Student: The target is a Rieske domain-containing protein from Halomonadaceae, possibly just one domain of it: MHDAWRNYANAPQEGAIVCPSNVIQEGKSHCLEIINNDGSFPVIATRIEGAIYCYVNACPHQYLPLNYRSDSIISSDGSRLLCSAHGAAFDIKTGNCLTGAFDKLDAIPVFEDQEGNVCIG

The binder is a nanobody, numbered sequentially rather than by an antibody scheme: QVQLQESGGGLVQPGGSLRLSCAASGFTVSRSNMSWVRQAPGEGREWVSYILGGAGTAYYADSVKGRFTIARDNVKNTLYLLMDSLKSDDTAVYYCARYPGYSSSSTSGKGYIVWGQGTQVTVSS

Structure prediction before any mutation:
């Protein structure tokens, strides 16, 4: 398993709380930040069929946030994340780039704790 | 050291309004991810609203969307919940919560959510 998310500036440790689970609504993508003392760690969280898929909010092309130009970053059929700056599309469940042979989104493993929070790990 | 104190609860008629306050000490509200959560008698905790530090992007539970507003006052270091069009279903103890900030240091742990003591909101005719 590749842990590229750990190489980002201000990447938090395993167990860090992303947000309350109910922030992440079914069929929608949410641009969130985990706050650090010196900055933030940008996250995209999407809920599809109850499961939560998280990625670092950085498009592999130039590492701009997917919502750089617009918060409308999920396709109409709910299957893809869209980079608003460059139009690249990524599979929501895998992070694979669907519009070229470029790198995938950097996945962040998450779980829901017993207190209703989404946590890294 | 980090402390949260809620206030502003009370008895209100349906359709009424209240403003809850969460006075914070030991950290800066505008730089922290924070939430309001409520708990009715015999129920589990229900998330109400969440605000990101920095720019202050806000999220709301569907049950309160359009009626409740989360806001901050940086001068007073205080989080607010403005509640309009209150319903009997809104009766609960309301808590504010501060989510931990993290260091990129490899020795940092996950931290803990800090909760206030709660303030009672009762909506009844």
């Amino acid at each position: 398993m590749h842990d590229a998310w750990r190489n980002y500036a201000n990447a938090p440790q395993e167990g860090a709380i992303v947000c309350p689970s109910n922030v992440i609504q079914e069929g929608k993508s949410h641009c969130l930040e985990i706050i650090n003392n010196d900055g933030s760690f940008p996250v995209i969280a999407t809920r599809i069929e109850g499961a939560i898929y998280c990625y670092v909010n950085a498009c592999p092309h130039q590492y701009l946030p997917l919502n750089y130009r617009s918060d409308s970053i999920i396709s109409s059929d709910g299957s893809r994340l869209l980079c608003s700056a460059h139009g690249a599309a990524f599979d929501i469940k895998t992070g694979n780039c669907l519009t070229g042979a470029f790198d995938k989104l950097d996945a962040i493993p998450v779980f829901e704790d017993q207190e209703g929070n989404v946590c890294i790990g | 050291q980090v402390q949260l104190q809620e206030s502003g609860g009370g008895l209100v008629q349906p359709g009424g309004s209240l403003r809850l306050s969460c006075a914070a000490s030991g950290f800066t509200v505008s730089r922290s991810n924070m939430s309001w959560v409520r708990q009715a008698p015999g129920e589990g905790r229900e998330w109400v609203s969440y605000i990101l530090g920095g720019a202050g992007t806000a999220y709301y539970a569907d049950s309160v969307k359009g009626r409740f507003t989360i806001a901050r006052d940086n001068v007073k270091n205080t989080l607010y919940l403005l509640m309009d069009s209150l319903k009997s279903d809104d009766t609960a103890v309301y808590y504010c919560a501060r989510y931990p900030g993290y260091s990129s240091s490899s020795t940092s742990g996950k931290g803990y959510i800090v909760w206030g003591q709660g303030t009672q909101v009762t909506v009844s005719s």

Where does it sit?

Tutor: It covers strands, loops and a short helix, mainly within target P12 to V23 and H30 to N37. Every structure and binding effect here is computed, not measured. Each mutant is compared with the parent sequence, meaning the best design so far.

Student: Does the N33W, G53L mutant bind less or more avidly than the parent sequence?

Tutor: Far less avidly, by prediction. Binder N33 hydrogen-bonds to the backbone of target E33 and rests against I35, which binder G53 grazes. The mutant has no reliable placement, perhaps because the larger side chains lack room.

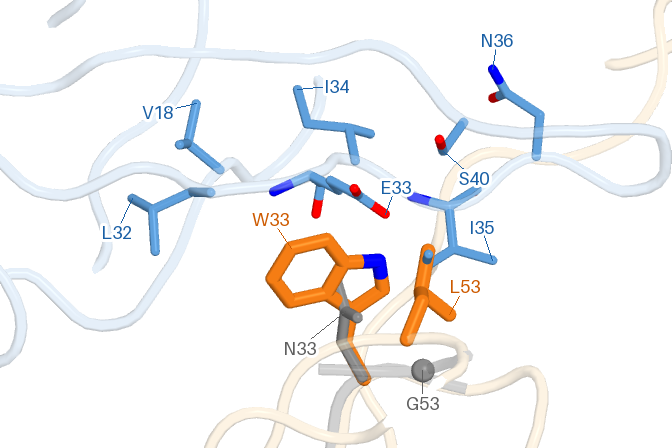
N33W and G53L overlaid on the parent pose near target E33 and I35, with old side chains gray, new ones orange and target residues blue. Only one of the repeated predictions is pictured each time, with dashes for its possible hydrogen bonds; the description keeps to bonds found in a majority of the models.

Student: Does the Y50W, Y102L mutant lose affinity?

Tutor: Yes, much predicted affinity is lost. Binder Y50 lies against target C19, P20 and V23, and binder Y102 against target P12, A16 and I34. The tyrosines also hydrogen-bond to the target backbone at V18 and I17, respectively. No convincing pose remains, and either replacement could be responsible.

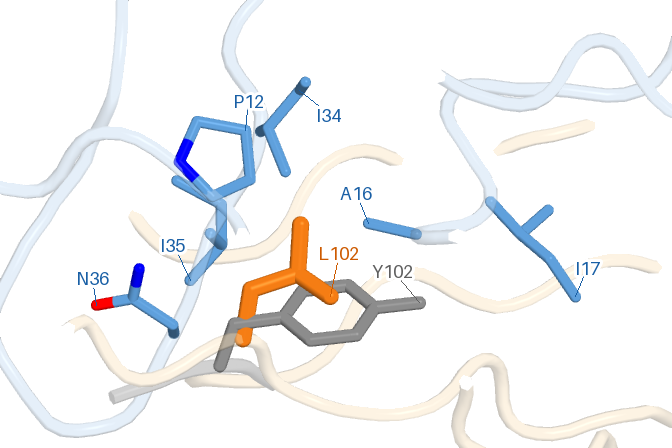
Y102L near target P12, A16, I17 and I34.

Student: Is N33F with S106H worse at binding?

Tutor: Yes, it is predicted to be far worse, with no dependable pose. Phenylalanine cannot make binder N33's side-chain hydrogen bond, but the replacement of S106, whose backbone bonds to target Q13, may also matter.

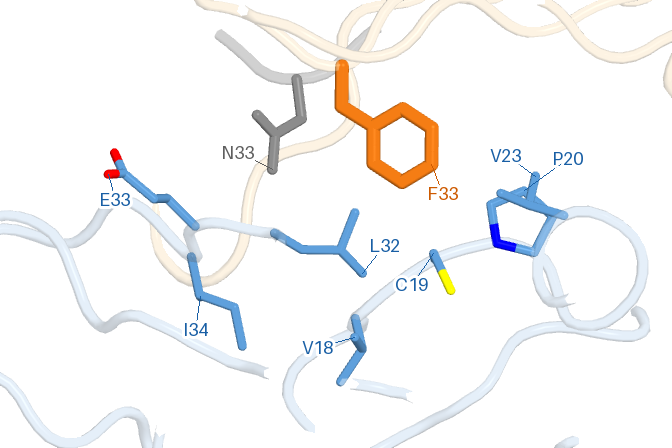
N33F near target L32, E33 and I34.

Student: After S106L and I113S, does binding go down?

Tutor: Yes, predicted binding drops sharply, and the placement becomes uncertain. Binder I113 normally meets target I17, and serine offers less nonpolar surface, though its effect cannot be separated from that of S106L.

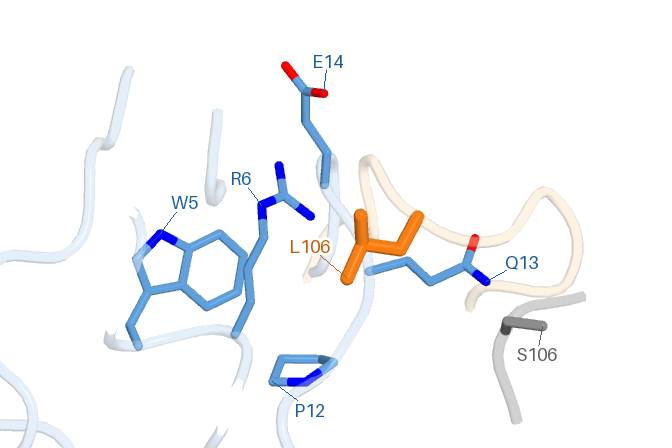
S106L overlaid on the parent pose near target P12, Q13 and E14.

Student: Does Y50V with Y59N bind less or more avidly?

Tutor: Far less avidly in the model, which finds no trustworthy pose. Binder Y59 covers target V23, H30 and L32, while binder Y50 also meets V23. Removing both rings plausibly leaves this largely nonpolar patch poorly covered.

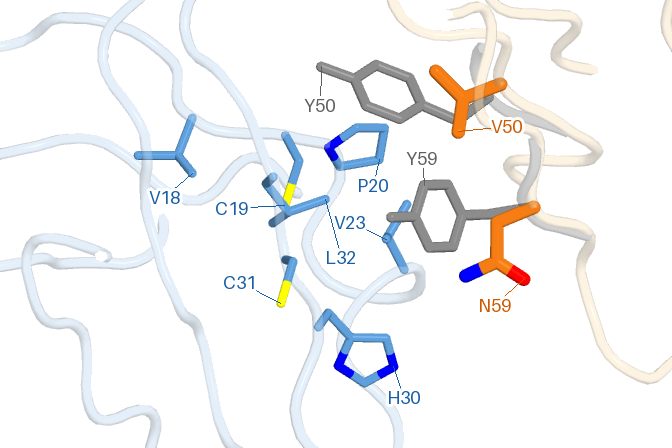
Y50V and Y59N overlaid on the parent pose near target P20, V23, H30 and L32.

Student: Does S106V alone lose affinity?

Tutor: Yes, the predicted loss is large, with no settled pose. Binder S106 bonds to target Q13 through its own backbone, so the contacts offer no clear explanation. A branched side chain may disturb the shape of CDR3.

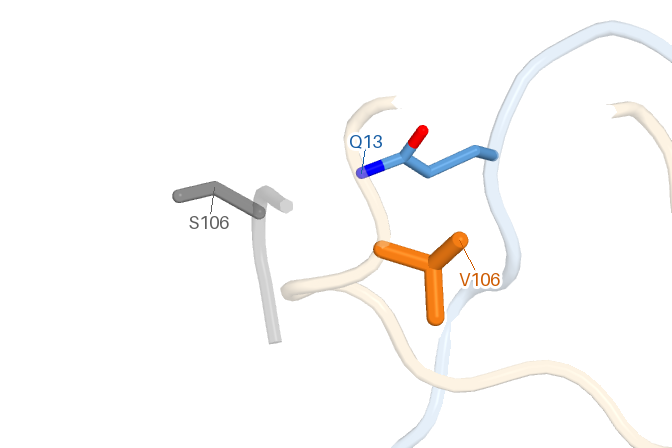
S106V overlaid on the parent pose beside target Q13.

Student: Is the A55S, K110E mutant worse at binding?

Tutor: No, it is predicted to be better, and becomes the parent sequence. Binder S55 brushes target E33, where alanine has no steady contact. E110 gives up lysine's contact with target G15, and binder S106 loses its bond to Q13. These changes do not readily explain the gain.

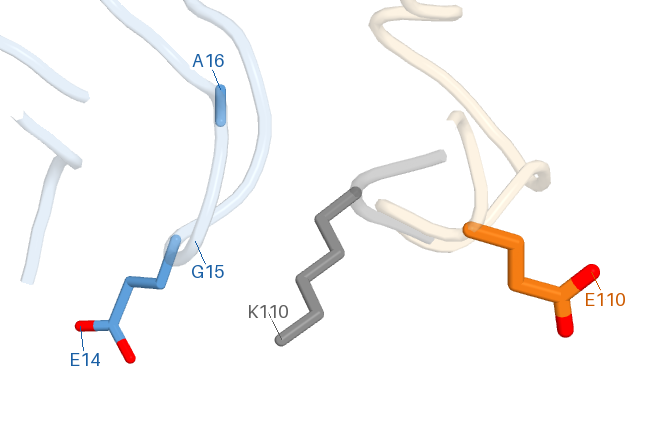
K110E near target E14, G15 and A16.

Student: After Y99F and I113L, does binding go down?

Tutor: Yes, computed binding falls steeply, leaving no reliable pose. Binder Y99 and I113 both press against target I17, and Y99 also meets P20. Two conservative replacements may together upset that shared packing.

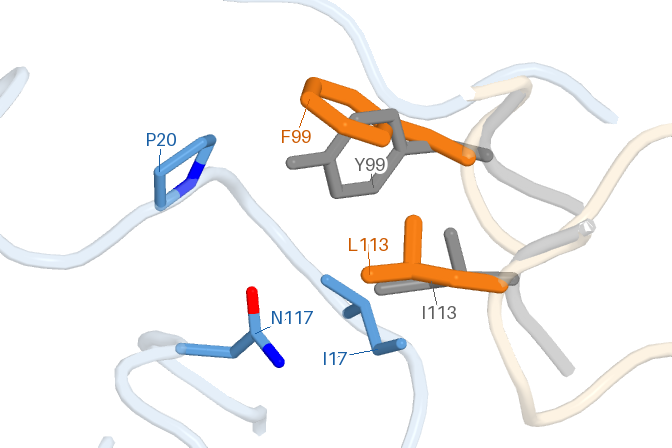
Y99F and I113L overlaid on the parent pose near target I17, P20 and N117.

Student: Does S55N bind less or more avidly?

Tutor: Less avidly, by prediction. Binder N55 turns serine's light touch on target E33 into a hydrogen bond, so the contacts do not explain the decline. Possibly the bond fails to repay the cost of shedding water.

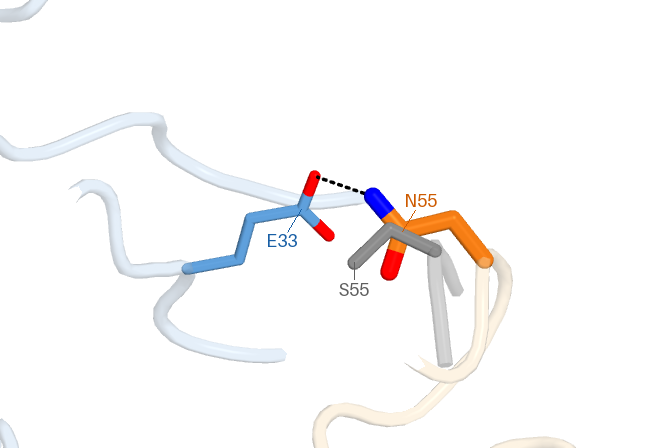
S55N beside target E33.

Student: Does L52E with S105L lose affinity?

Tutor: Yes, modelled affinity falls greatly, and no credible pose emerges. Binder L52 lies against target L32 and E33, so glutamate would bring negative charge beside a nonpolar residue and another acid. Binder S105 only grazes target Q13, but its replacement could contribute.

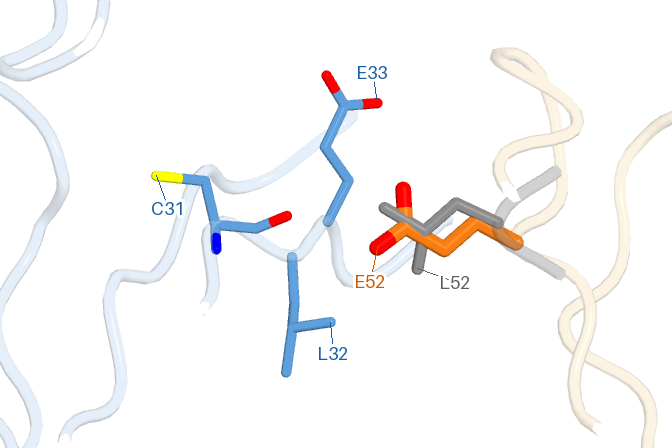
L52E near target C31, L32 and E33.

Student: Is Y99F alone worse at binding?

Tutor: No, it is predicted to be about equivalent, and the parent sequence keeps Y99. Binder F99 still meets target I17 and P20 and adds C19, suggesting that the hydroxyl is dispensable here.

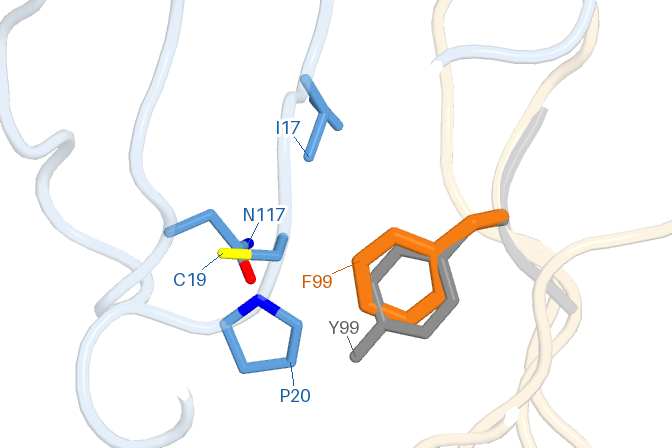
Y99F near target I17, C19 and P20.

Student: After Y59W, does binding go down?

Tutor: No, predicted binding goes up, and W59 joins the parent sequence. It covers the same target V23, H30 and L32 but loses tyrosine's hydrogen bond to the backbone of target C31. The broader ring probably packs well enough to outweigh that loss.

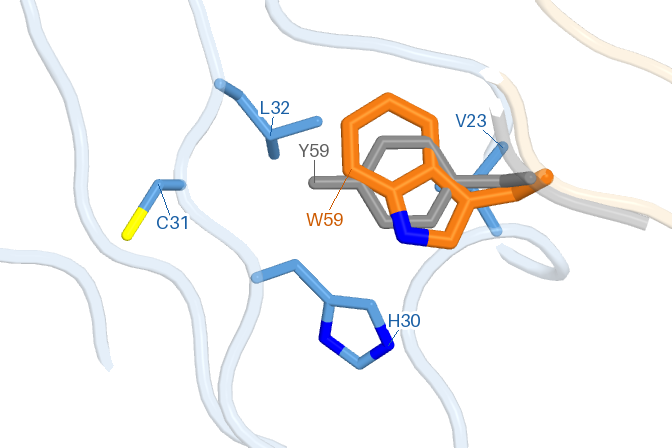
Y59W near target V23, H30, C31 and L32.

Student: Does Y50L with Y99V bind less or more avidly?

Tutor: Far less avidly, as computed, with no dependable placement. Both binder tyrosines touch target P20, and aromatic faces suit proline rings. Smaller aliphatic residues may lose that fit, and leucine cannot reproduce Y50's hydrogen bond to target V18.

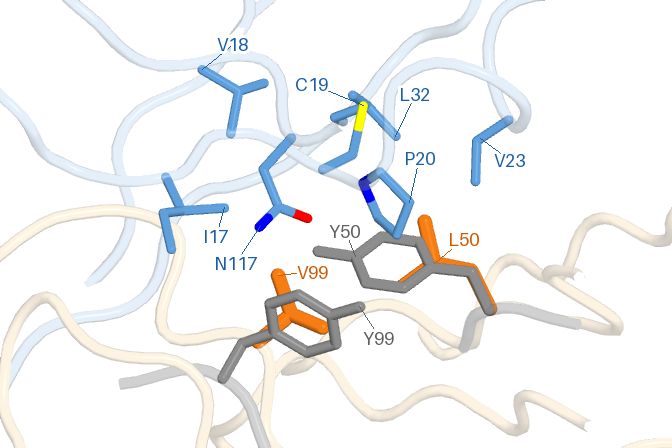
Y50L and Y99V near target I17, V18, P20 and V23.

Student: Does I113L alone lose affinity?

Tutor: Yes, predicted affinity is lost, though less than when Y99F accompanies it. Binder L113 still touches target I17, so the contacts leave this unexplained. Isoleucine's branching may simply fit better.

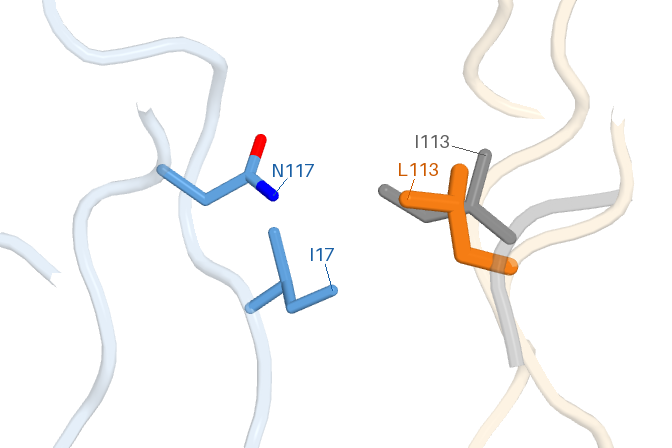
I113L near target I17 and N117.

Student: Is W59Y with Y102S worse at binding?

Tutor: Yes, far worse in the prediction. Binder Y59 regains its bond to target C31. S102 keeps target P12 and the backbone pairing with I35, but loses A16, I17, I34 and N37, while binder N33 slips off I35. Undoing W59 presumably costs something, but losing the Y102 ring probably costs more.

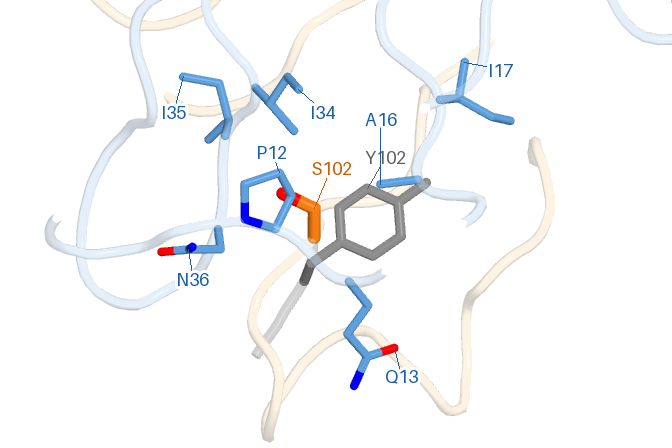
Y102S near target P12, A16, I17, I34 and I35.

Student: After G54H and E110K, does binding go down?

Tutor: No, predicted binding rises, and both replacements are kept. Neither position has a steady contact in the parent sequence. Now binder H54 rests against target I35 and G39, and the backbones of H54 and S55 bond to target E33. The restored K110 meets target I17 and forms salt bridges with D113 and E115, acids that should suit lysine better than glutamate. Those bridges are absent at the start despite the same lysine, so neither replacement earns sole credit.

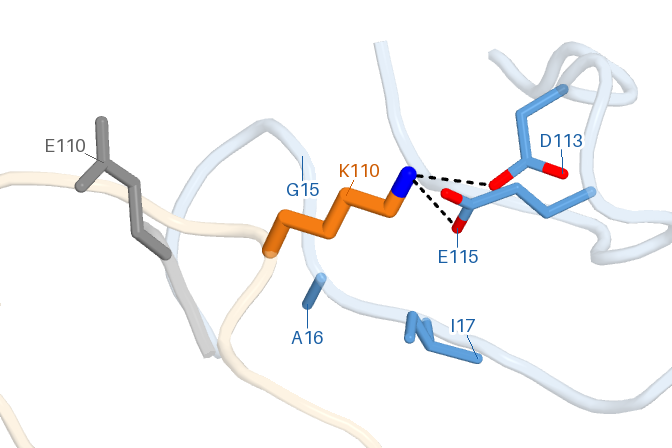
E110K near target I17, D113 and E115.

Student: Which design is best overall?

Tutor: This last mutant, which is predicted to bind far better than the start and differs from it by G54H, A55S and Y59W: QVQLQESGGGLVQPGGSLRLSCAASGFTVSRSNMSWVRQAPGEGREWVSYILGHSGTAWYADSVKGRFTIARDNVKNTLYLLMDSLKSDDTAVYYCARYPGYSSSSTSGKGYIVWGQGTQVTVSS

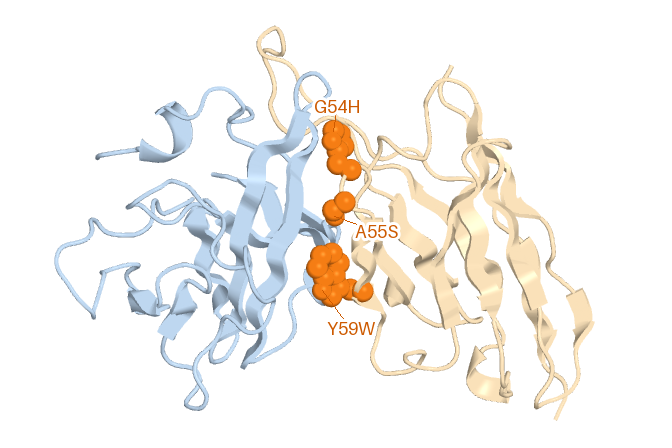
The final complex, with the target pale blue, the binder pale orange and side chains that differ from the start as orange spheres.

Student: What does this target want from a binder?

Tutor: The predictions favor aromatic cover around target P20, V23 and L32, supplied by binder W47, Y50, tryptophan at 59, and tyrosine or phenylalanine at 99. They favor P100 and isoleucine at 113 against target I17, and Y102 spanning target P12 to I34 while bonding to the backbone. Along target E33 and I35, the preferred set is binder N33, L52, H54 and S55, accompanied by K110 facing target D113 and E115.

They disfavor valine at binder 106, asparagine at 55 and leucine at 113. Less certainly, since the evidence comes from paired replacements, they disfavor bulk at 33 and 53, an acid at 52, and replacing Y50 or Y102. Fit appears to matter more than any one added hydrogen bond.